An aspartate ends the target chain, placing a negative charge at the tip of a loop beside a surface of helices and a strand. The target is a DUF3248 domain-containing protein, and the binder is an antibody Fv. All structures and outcomes here are computational, so any gain or loss in binding is predicted, not measured.

Target sequence: MDDTLRHQIDLAAFPADVQVTHVPGPGVVLRATREGRGLELQVTPDAQRIYGEGPALSAALAQLKQAAAQGLPEAHPDGSFERLVFIGD

Starting design: VH: QVQLVQSGAEVKKPGASVKVSCKGSGYTFDDSNLHWVRQAPGQRLEWIGEISEKYGVAKYNQKFKGRVTLTVDISASTAYMELSSLRSEDTAVYYCARRDPDAGPGSGLGIWGQGTLVTVSS VL: DVVMTQSPLSLPVTPGEPASISCRSSQSSQSRYSLNPLNWYLQKPGQSPQLLIYGDSNRASGVPDRFSGSGSGTDFTLKISRVEAEDVGVYYCMQSQQHPRTFGQGTKVEIK

Structure prediction before any mutation:
Amino acid sequence: MDDTLRHQIDLAAFPADVQVTHVPGPGVVLRATREGRGLELQVTPDAQRIYGEGPALSAALAQLKQAAAQGLPEAHPDGSFERLVFIGD
Amino acid sequence: QVQLVQSGAEVKKPGASVKVSCKGSGYTFDDSNLHWVRQAPGQRLEWIGEISEKYGVAKYNQKFKGRVTLTVDISASTAYMELSSLRSEDTAVYYCARRDPDAGPGSGLGIWGQGTLVTVSS
Amino acid sequence: DVVMTQSPLSLPVTPGEPASISCRSSQSSQSRYSLNPLNWYLQKPGQSPQLLIYGDSNRASGVPDRFSGSGSGTDFTLKISRVEAEDVGVYYCMQSQQHPRTFGQGTKVEIK
Repeated sequence: MDDTLRHQIDLAAFPADVQVTHVPGPGVVLRATREGRGLELQVTPDAQRIYGEGPALSAALAQLKQAAAQGLPEAHPDGSFERLVFIGD
Repeated sequence: QVQLVQSGAEVKKPGASVKVSCKGSGYTFDDSNLHWVRQAPGQRLEWIGEISEKYGVAKYNQKFKGRVTLTVDISASTAYMELSSLRSEDTAVYYCARRDPDAGPGSGLGIWGQGTLVTVSS
Repeated sequence: DVVMTQSPLSLPVTPGEPASISCRSSQSSQSRYSLNPLNWYLQKPGQSPQLLIYGDSNRASGVPDRFSGSGSGTDFTLKISRVEAEDVGVYYCMQSQQHPRTFGQGTKVEIK
């Protein structure tokens, strides 16, 4: 499970200055960070059931990579990051 | 050729139910979600819900809660939308739609059925 | 529900003219990133909707490059660089960021 997730993150080929980590939350929650900026993307348990775990993760990683390329938002004042939810098409 | 083919037009009275079918061909039915969208005459498109082609897990627009049921029959490559307690304002063309199987998830709804006119009149 | 507001609602154009359609979301996000996919559909007279643009700016397969999408946050634009006769119909934006998915009112493009 964790090895599969790490492999998929590696395959997504994020920019070298972007760190992608798995964080606690329902389903799969990924965090992309760069220098105090960051964004979280949640693949909900429902999205995993509807799309399949692999395809939902792949789509979420592609979207998170695109967000990182466009510029990650600043952290909230309390240090947390904006979290977006992948709901599919 | 990837296609979604819907059942024919229906005329119903208020209070009745209608069940529209959507048959897929040219792809494996269990690799995405099938969405249902309607369009009343002269009105915008309105999302009804979606269902997993493989697992039959549905999500509904709360506007239709309690009146709509989505189902799939994988062996027949067919999805169904049933709308009950019909009212005159349910008169619309009903579409099924899904992601193009050659595109990844999150790529929008690239394949649409031809639409099914449902007319609700007294 | 997220309300999508299109303008203009009616857009008569001369063939060869550019066209620009805007779509505004009632939900704001901090970002200009494609995690909040806005999709554009064209419904030609008597036809089912067809996908033009997904993820704000990606053209669907077979869509001519005269169509382009852009935008961020709450404001999105579809542009047609030179309108052709086959481009007539009603254009809809659709958000897939939150349940339920919602569409704009439509913009009817007509050739004069």

Antibody residues carry H: or L: for the heavy or light chain, and target residues have no prefix. Numbering is sequential along each chain.

In the starting model, the terminal Asp89 forms a salt bridge with H:Arg99 and hydrogen bonds with H:Gly106, H:Ser107 and L:Ser96. CDR-H2 meets the helix bearing Asp46, Arg49 and Ile50, while CDR-L3 covers Ile87. This design is the first running best.

## Mutant 1

In H:Pro105Phe + L:Tyr33Phe + L:Ser34Phe + L:His99Arg, the original proline rests on Tyr51 and Pro55, the tyrosine on Leu39, Ala67, Pro73 and Leu84, and the histidine on Ile87. The serine has no steady contact. The mutant ranks lower. It cannot be placed reliably on the target, and no single mutation can be blamed.

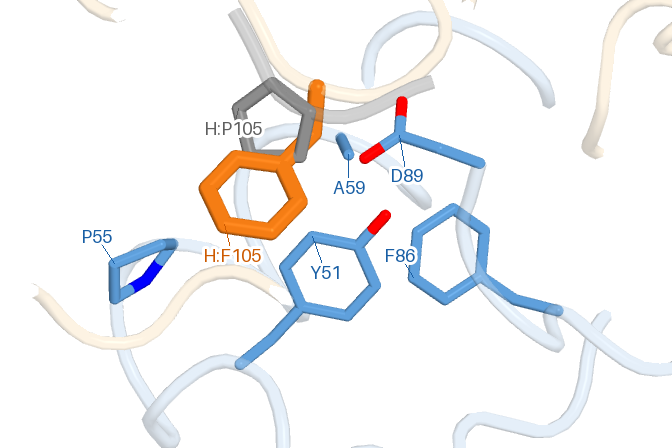
H:Pro105Phe near Tyr51 and Pro55, with the old side chain gray, the new one orange and target residues blue. Dashes in these pictures mark polar contacts in a single prediction; the discussion ignores those that don't recur across predictions.

## Mutant 2

L:Arg101Gln replaces a CDR-L3 arginine that lies against Ile87 and hydrogen bonds to its backbone. The change is predicted to be harmful. No dependable pose emerges, suggesting that shorter, neutral glutamine is a poor substitute beside the acidic chain end.

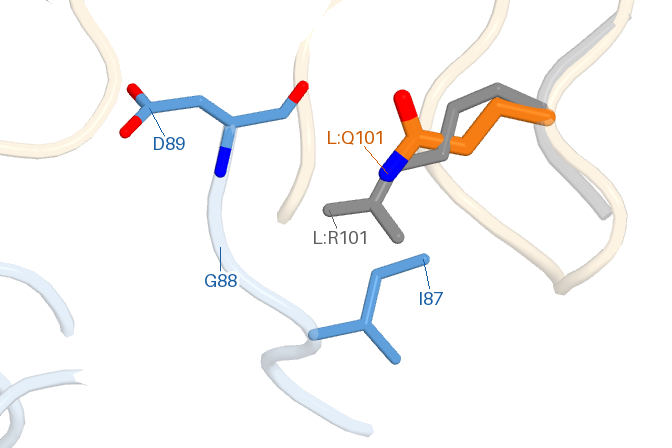
L:Arg101Gln beside Ile87, Gly88 and Asp89.

## Mutant 3

H:Gly108His + L:Tyr33Pro changes a CDR-H3 glycine that grazes Asp89 and the CDR-L1 tyrosine on the hydrophobic patch around Leu39. The calculation disfavors the pair and leaves its placement uncertain. Losing a glycine or adding a proline restricts the backbone, so either loop may be distorted.

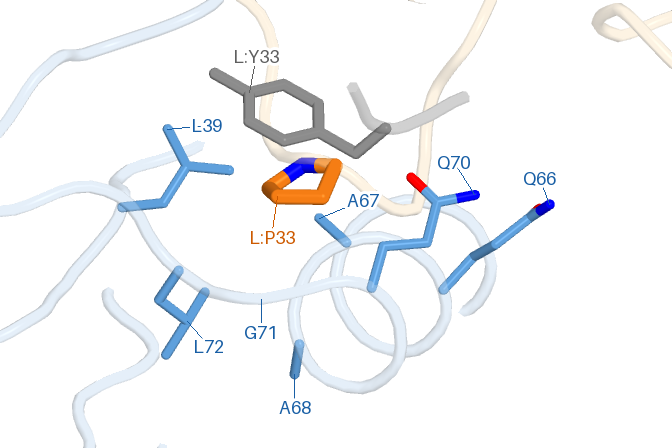
L:Tyr33Pro near Leu39 and Ala67.

## Mutant 4

L:Ser34Ala removes the hydroxyl from a CDR-L1 residue with no lasting target contact. This mutant ranks higher and becomes the running best. The alanine has no steady partner either, and H:Asn33 loses its packing against Ile50, so the contacts do not explain the gain.

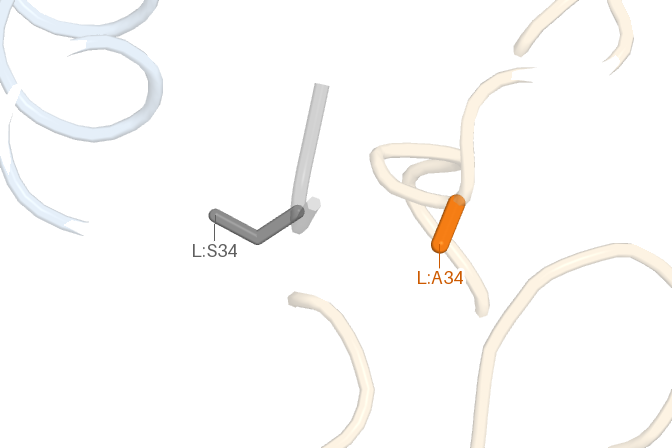
L:Ser34Ala, with no target residue close enough to show.

## Mutant 5

L:Tyr33Arg + L:Arg101His replaces the tyrosine, now resting on Pro73, and the arginine, which covers Ile87 and hydrogen bonds to the backbones of Ile87 and Asp89. The result ranks far worse, without a reliable pose. Histidine probably lacks the arginine's reach and charge, though the tyrosine mutation may also contribute.

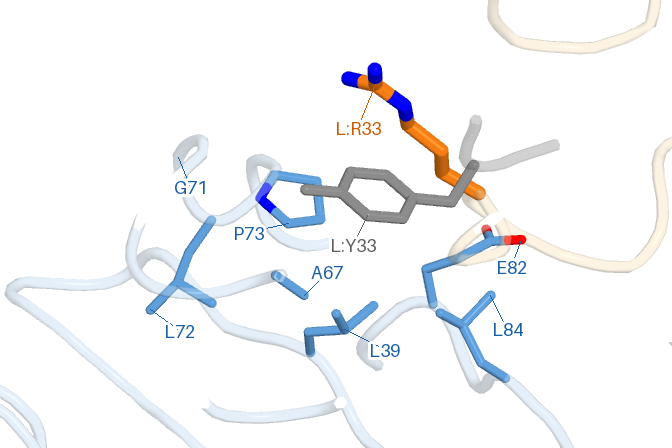
L:Tyr33Arg near Leu39, Pro73 and Leu84.

## Mutant 6

H:Gly104Pro + L:Pro37Lys alters positions in CDR-H3 and CDR-L1, neither in steady contact with the target. The pair is favored by the calculation and is carried forward.

Neither new residue finds a steady partner, but H:His35 gains a hydrogen bond to the Asp89 backbone, and L:Arg101 trades its Ile87 contacts for a bond to the Gly88 backbone. H:Ser107 loses its bond to Asp89. The benefit may come indirectly from loop shape, through either mutation or both.

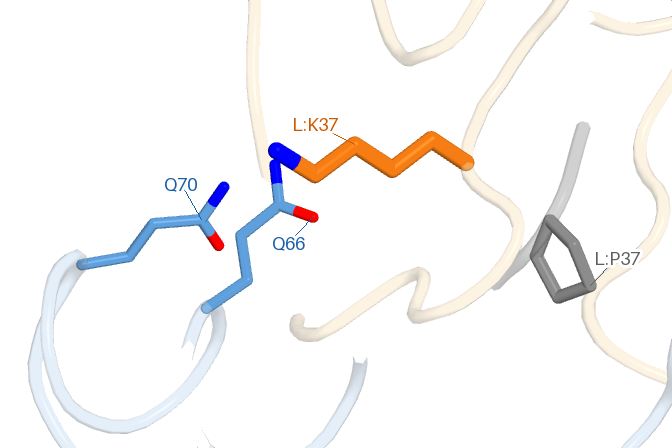
L:Pro37Lys with Gln66 and Gln70.

## Mutant 7

H:Arg99Tyr + H:Gly106Tyr + L:Tyr33Glu + L:Arg101Ser changes two heavy-chain partners of Asp89, the tyrosine now lying along Gly71 to Pro73, and the arginine bonded to Tyr51 and Gly88. It ranks far lower, and no trustworthy pose is found. Removing two positive charges and adding a negative one plausibly suits the acidic terminus poorly.

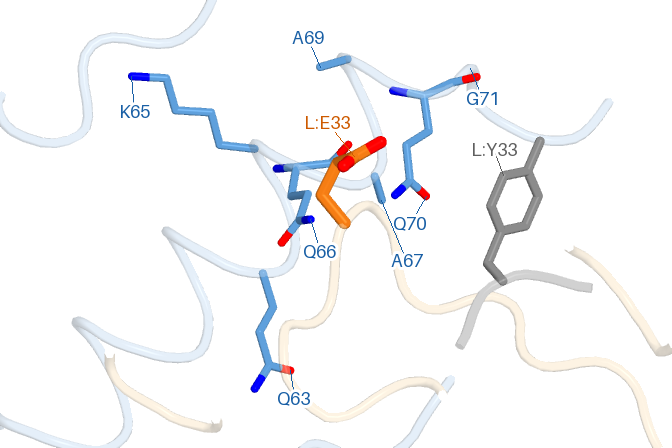
L:Tyr33Glu near Ala67, Gln70 and Gly71.

## Mutant 8

Next comes H:His35Tyr + H:Tyr55Asn + L:Ser31Arg + L:Ser96Phe. The histidine bonds to the Asp89 backbone, the tyrosine rests on Gly52, and the serines brush Glu82 and Ile87, respectively. The set is predicted to be very harmful. Its placement is unresolved, but the larger aromatic side chains may crowd the target's tail.

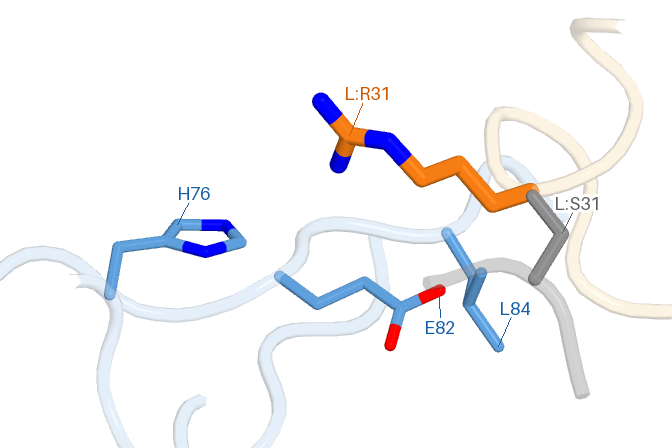
L:Ser31Arg near His76, Glu82 and Leu84.

## Mutant 9

H:Val57Lys + L:Gln30Ser replaces a CDR-H2 valine packed against Arg49 and Ile50, and a CDR-L1 glutamine that skims Pro73, Glu74, His76 and Glu82. The pair ranks worse than the running best.

The lysine keeps only Arg49, and the serine has no steady contact. L:Ser31 gains a hydrogen bond to Glu82 and H:Ser107 one to Asp89, but H:His35 and L:Arg101 lose theirs to the target. These losses may outweigh the gains.

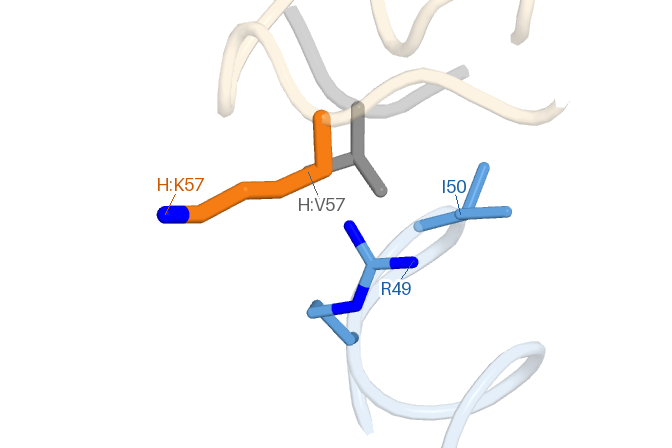
H:Val57Lys beside Arg49 and Ile50.

## Mutant 10

L:His99Asp puts a carboxylate in place of the CDR-L3 ring that rests on Ile87. The calculation strongly disfavors it. Aspartate hardly reaches Ile87, and despite new heavy-chain contacts, the H:Lys59 salt bridge to Asp46 and the L:Arg101 bond to Tyr51 disappear. A short, charged side chain is probably a poor cover for hydrophobic isoleucine.

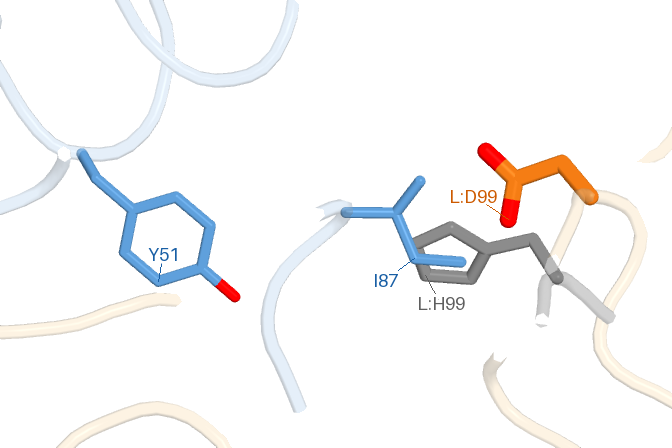
L:His99Asp with Tyr51 and Ile87.

## Mutant 11

In H:Asn33Tyr + H:Tyr55Gln + L:Ser31Arg + L:Gln98Met, the original heavy-chain residues lie against Tyr51 and Gly52, while the light-chain ones graze Glu82 and Ile87. This combination ranks lower.

The pose shifts, with both new heavy-chain residues meeting Ile50 and the light-chain pair remaining peripheral. The added packing may not repay the lost hydrogen bonds from H:His35 to Asp89 and from H:Glu50 to Tyr51.

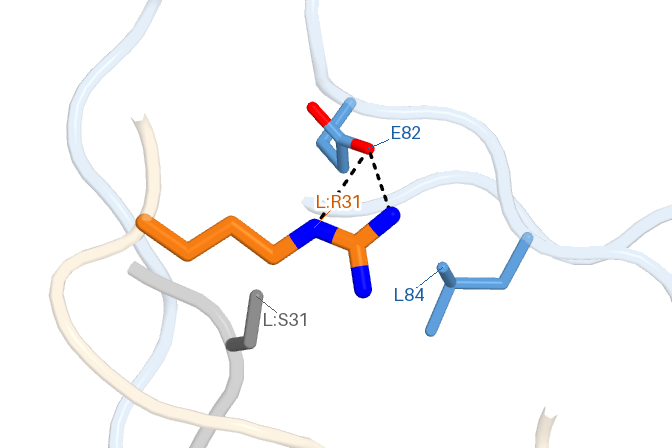
L:Ser31Arg beside Glu82 and Leu84.

## Mutant 12

H:Gly106Gln + H:Ser107Asn + L:Lys37His + L:Arg101Ser replaces a glycine whose backbone bonds to Asp89, a serine grazing that aspartate, a lysine without steady contact, and the arginine bonded to Tyr51 and Gly88. The mutant ranks much worse and has no dependable pose. Crowding in CDR-H3 and loss of positive charge are both possible causes.

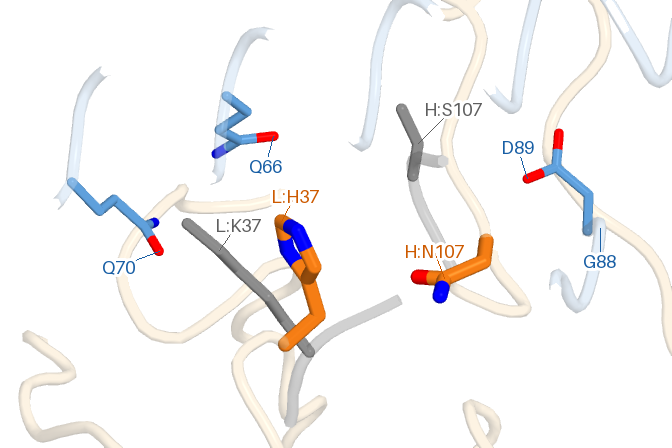
L:Lys37His and H:Ser107Asn with Gln66, Gln70, Gly88 and Asp89.

## Mutant 13

H:Tyr55Phe removes only the hydroxyl from the CDR-H2 ring lying on Gly52. This is predicted to be highly harmful. Phenylalanine merely brushes Arg49 and Gly52, although H:Ser107 and L:Lys37 gain hydrogen bonds to the tail. The hydroxyl may help seat the ring, but it has no modelled bond to the target, so the size of the penalty is unexplained.

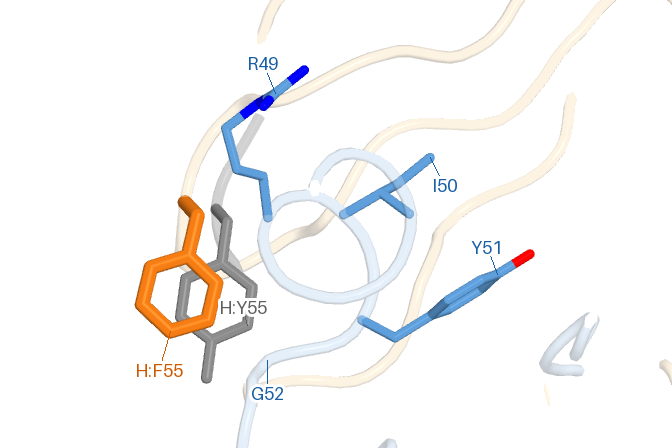
H:Tyr55Phe beside Arg49, Ile50, Tyr51 and Gly52.

## Mutant 14

H:Ser52Met + H:Val57Tyr + H:Lys59Trp + L:Gln98Ile changes three CDR-H2 residues around Ile50, including the lysine paired with Asp46, and a glutamine grazing Ile87. It ranks far lower. The antibody adopts a different pose, with the methionine on Leu84, the tyrosine on Ala67 and Gln70, and the tryptophan on Ala62, Gln63 and Gln66. Added bulk and the missing salt bridge probably displace CDR-H2 from its original helix.

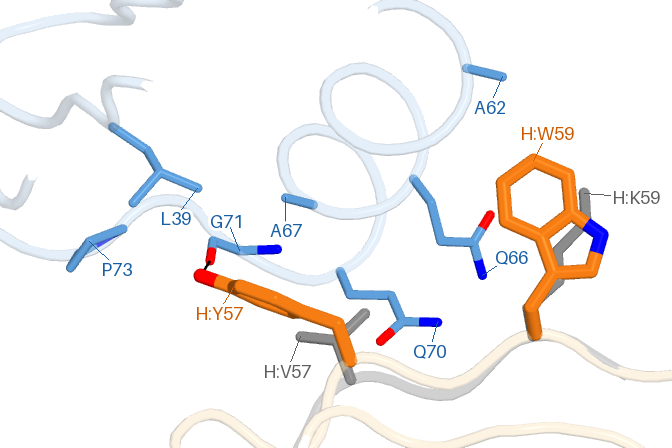
H:Val57Tyr and H:Lys59Trp near Ala62, Gln66, Ala67 and Gln70.

## Mutant 15

H:Asn33Ser + H:Ser52Gly + H:Val57Lys + L:Gln30Ser shrinks the CDR-H1 asparagine on Tyr51 and the serine grazing Ile50. It also repeats the changes of mutant 9, at the valine on Arg49 and Ile50 and at the peripheral glutamine. The combination ranks better and becomes the running best.

In a shifted pose, H:Ser33 both packs against Tyr51 and hydrogen bonds to it, and H:Lys57 reaches Arg49 and Ile50. H:Ser32 gains a bond to Asp89, while H:His35 and L:Arg101 lose their previous bonds. Comparison with mutant 9 points to H:Asn33Ser, H:Ser52Gly or both, perhaps because smaller residues let the helix settle against the heavy chain.

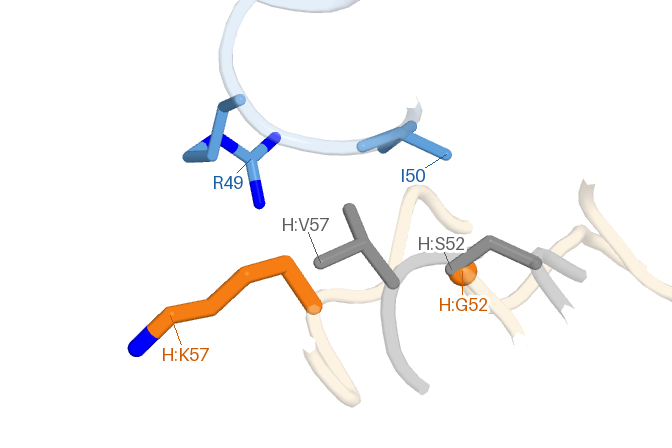
H:Val57Lys and H:Ser52Gly beside Arg49 and Ile50.

## The design and its target

Mutant 15, which also carries the mutations of mutants 4 and 6, is the overall best. It ranks far higher than the start, and its interface is predicted with moderate confidence.

Final design: VH: QVQLVQSGAEVKKPGASVKVSCKGSGYTFDDSSLHWVRQAPGQRLEWIGEIGEKYGKAKYNQKFKGRVTLTVDISASTAYMELSSLRSEDTAVYYCARRDPDAPPGSGLGIWGQGTLVTVSS VL: DVVMTQSPLSLPVTPGEPASISCRSSQSSSSRYALNKLNWYLQKPGQSPQLLIYGDSNRASGVPDRFSGSGSGTDFTLKISRVEAEDVGVYYCMQSQQHPRTFGQGTKVEIK

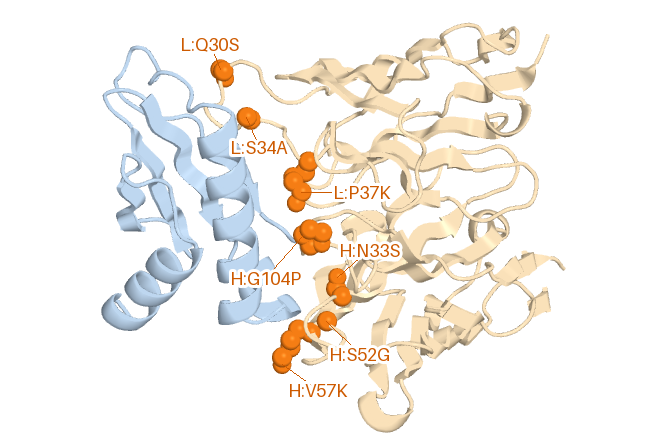
The final complex, with the target pale blue, the binder pale orange and side chains that differ from the start as orange spheres.

The predictions favor a positive, polar pocket for Asp89, built from H:Arg99, L:Arg101 and the small residues H:Ser32, H:Gly106, H:Ser107 and L:Ser96, with the L:His99 ring covering Ile87. Along the helix, they favor H:Lys59 opposite Asp46, tyrosine at H:55, and hydrogen-bonding partners for Tyr51 in H:Ser33 and H:Glu50. Lysine at H:57 is favored only in the design with small residues at H:33 and H:52.

The clearest changes to avoid, each disfavored on its own, are L:Arg101Gln, L:His99Asp and H:Tyr55Phe. With less certainty, because the mutations come in groups, the predictions also argue against replacing L:Tyr33, filling CDR-H2 with large hydrophobic residues, or crowding the pocket that receives the terminal aspartate.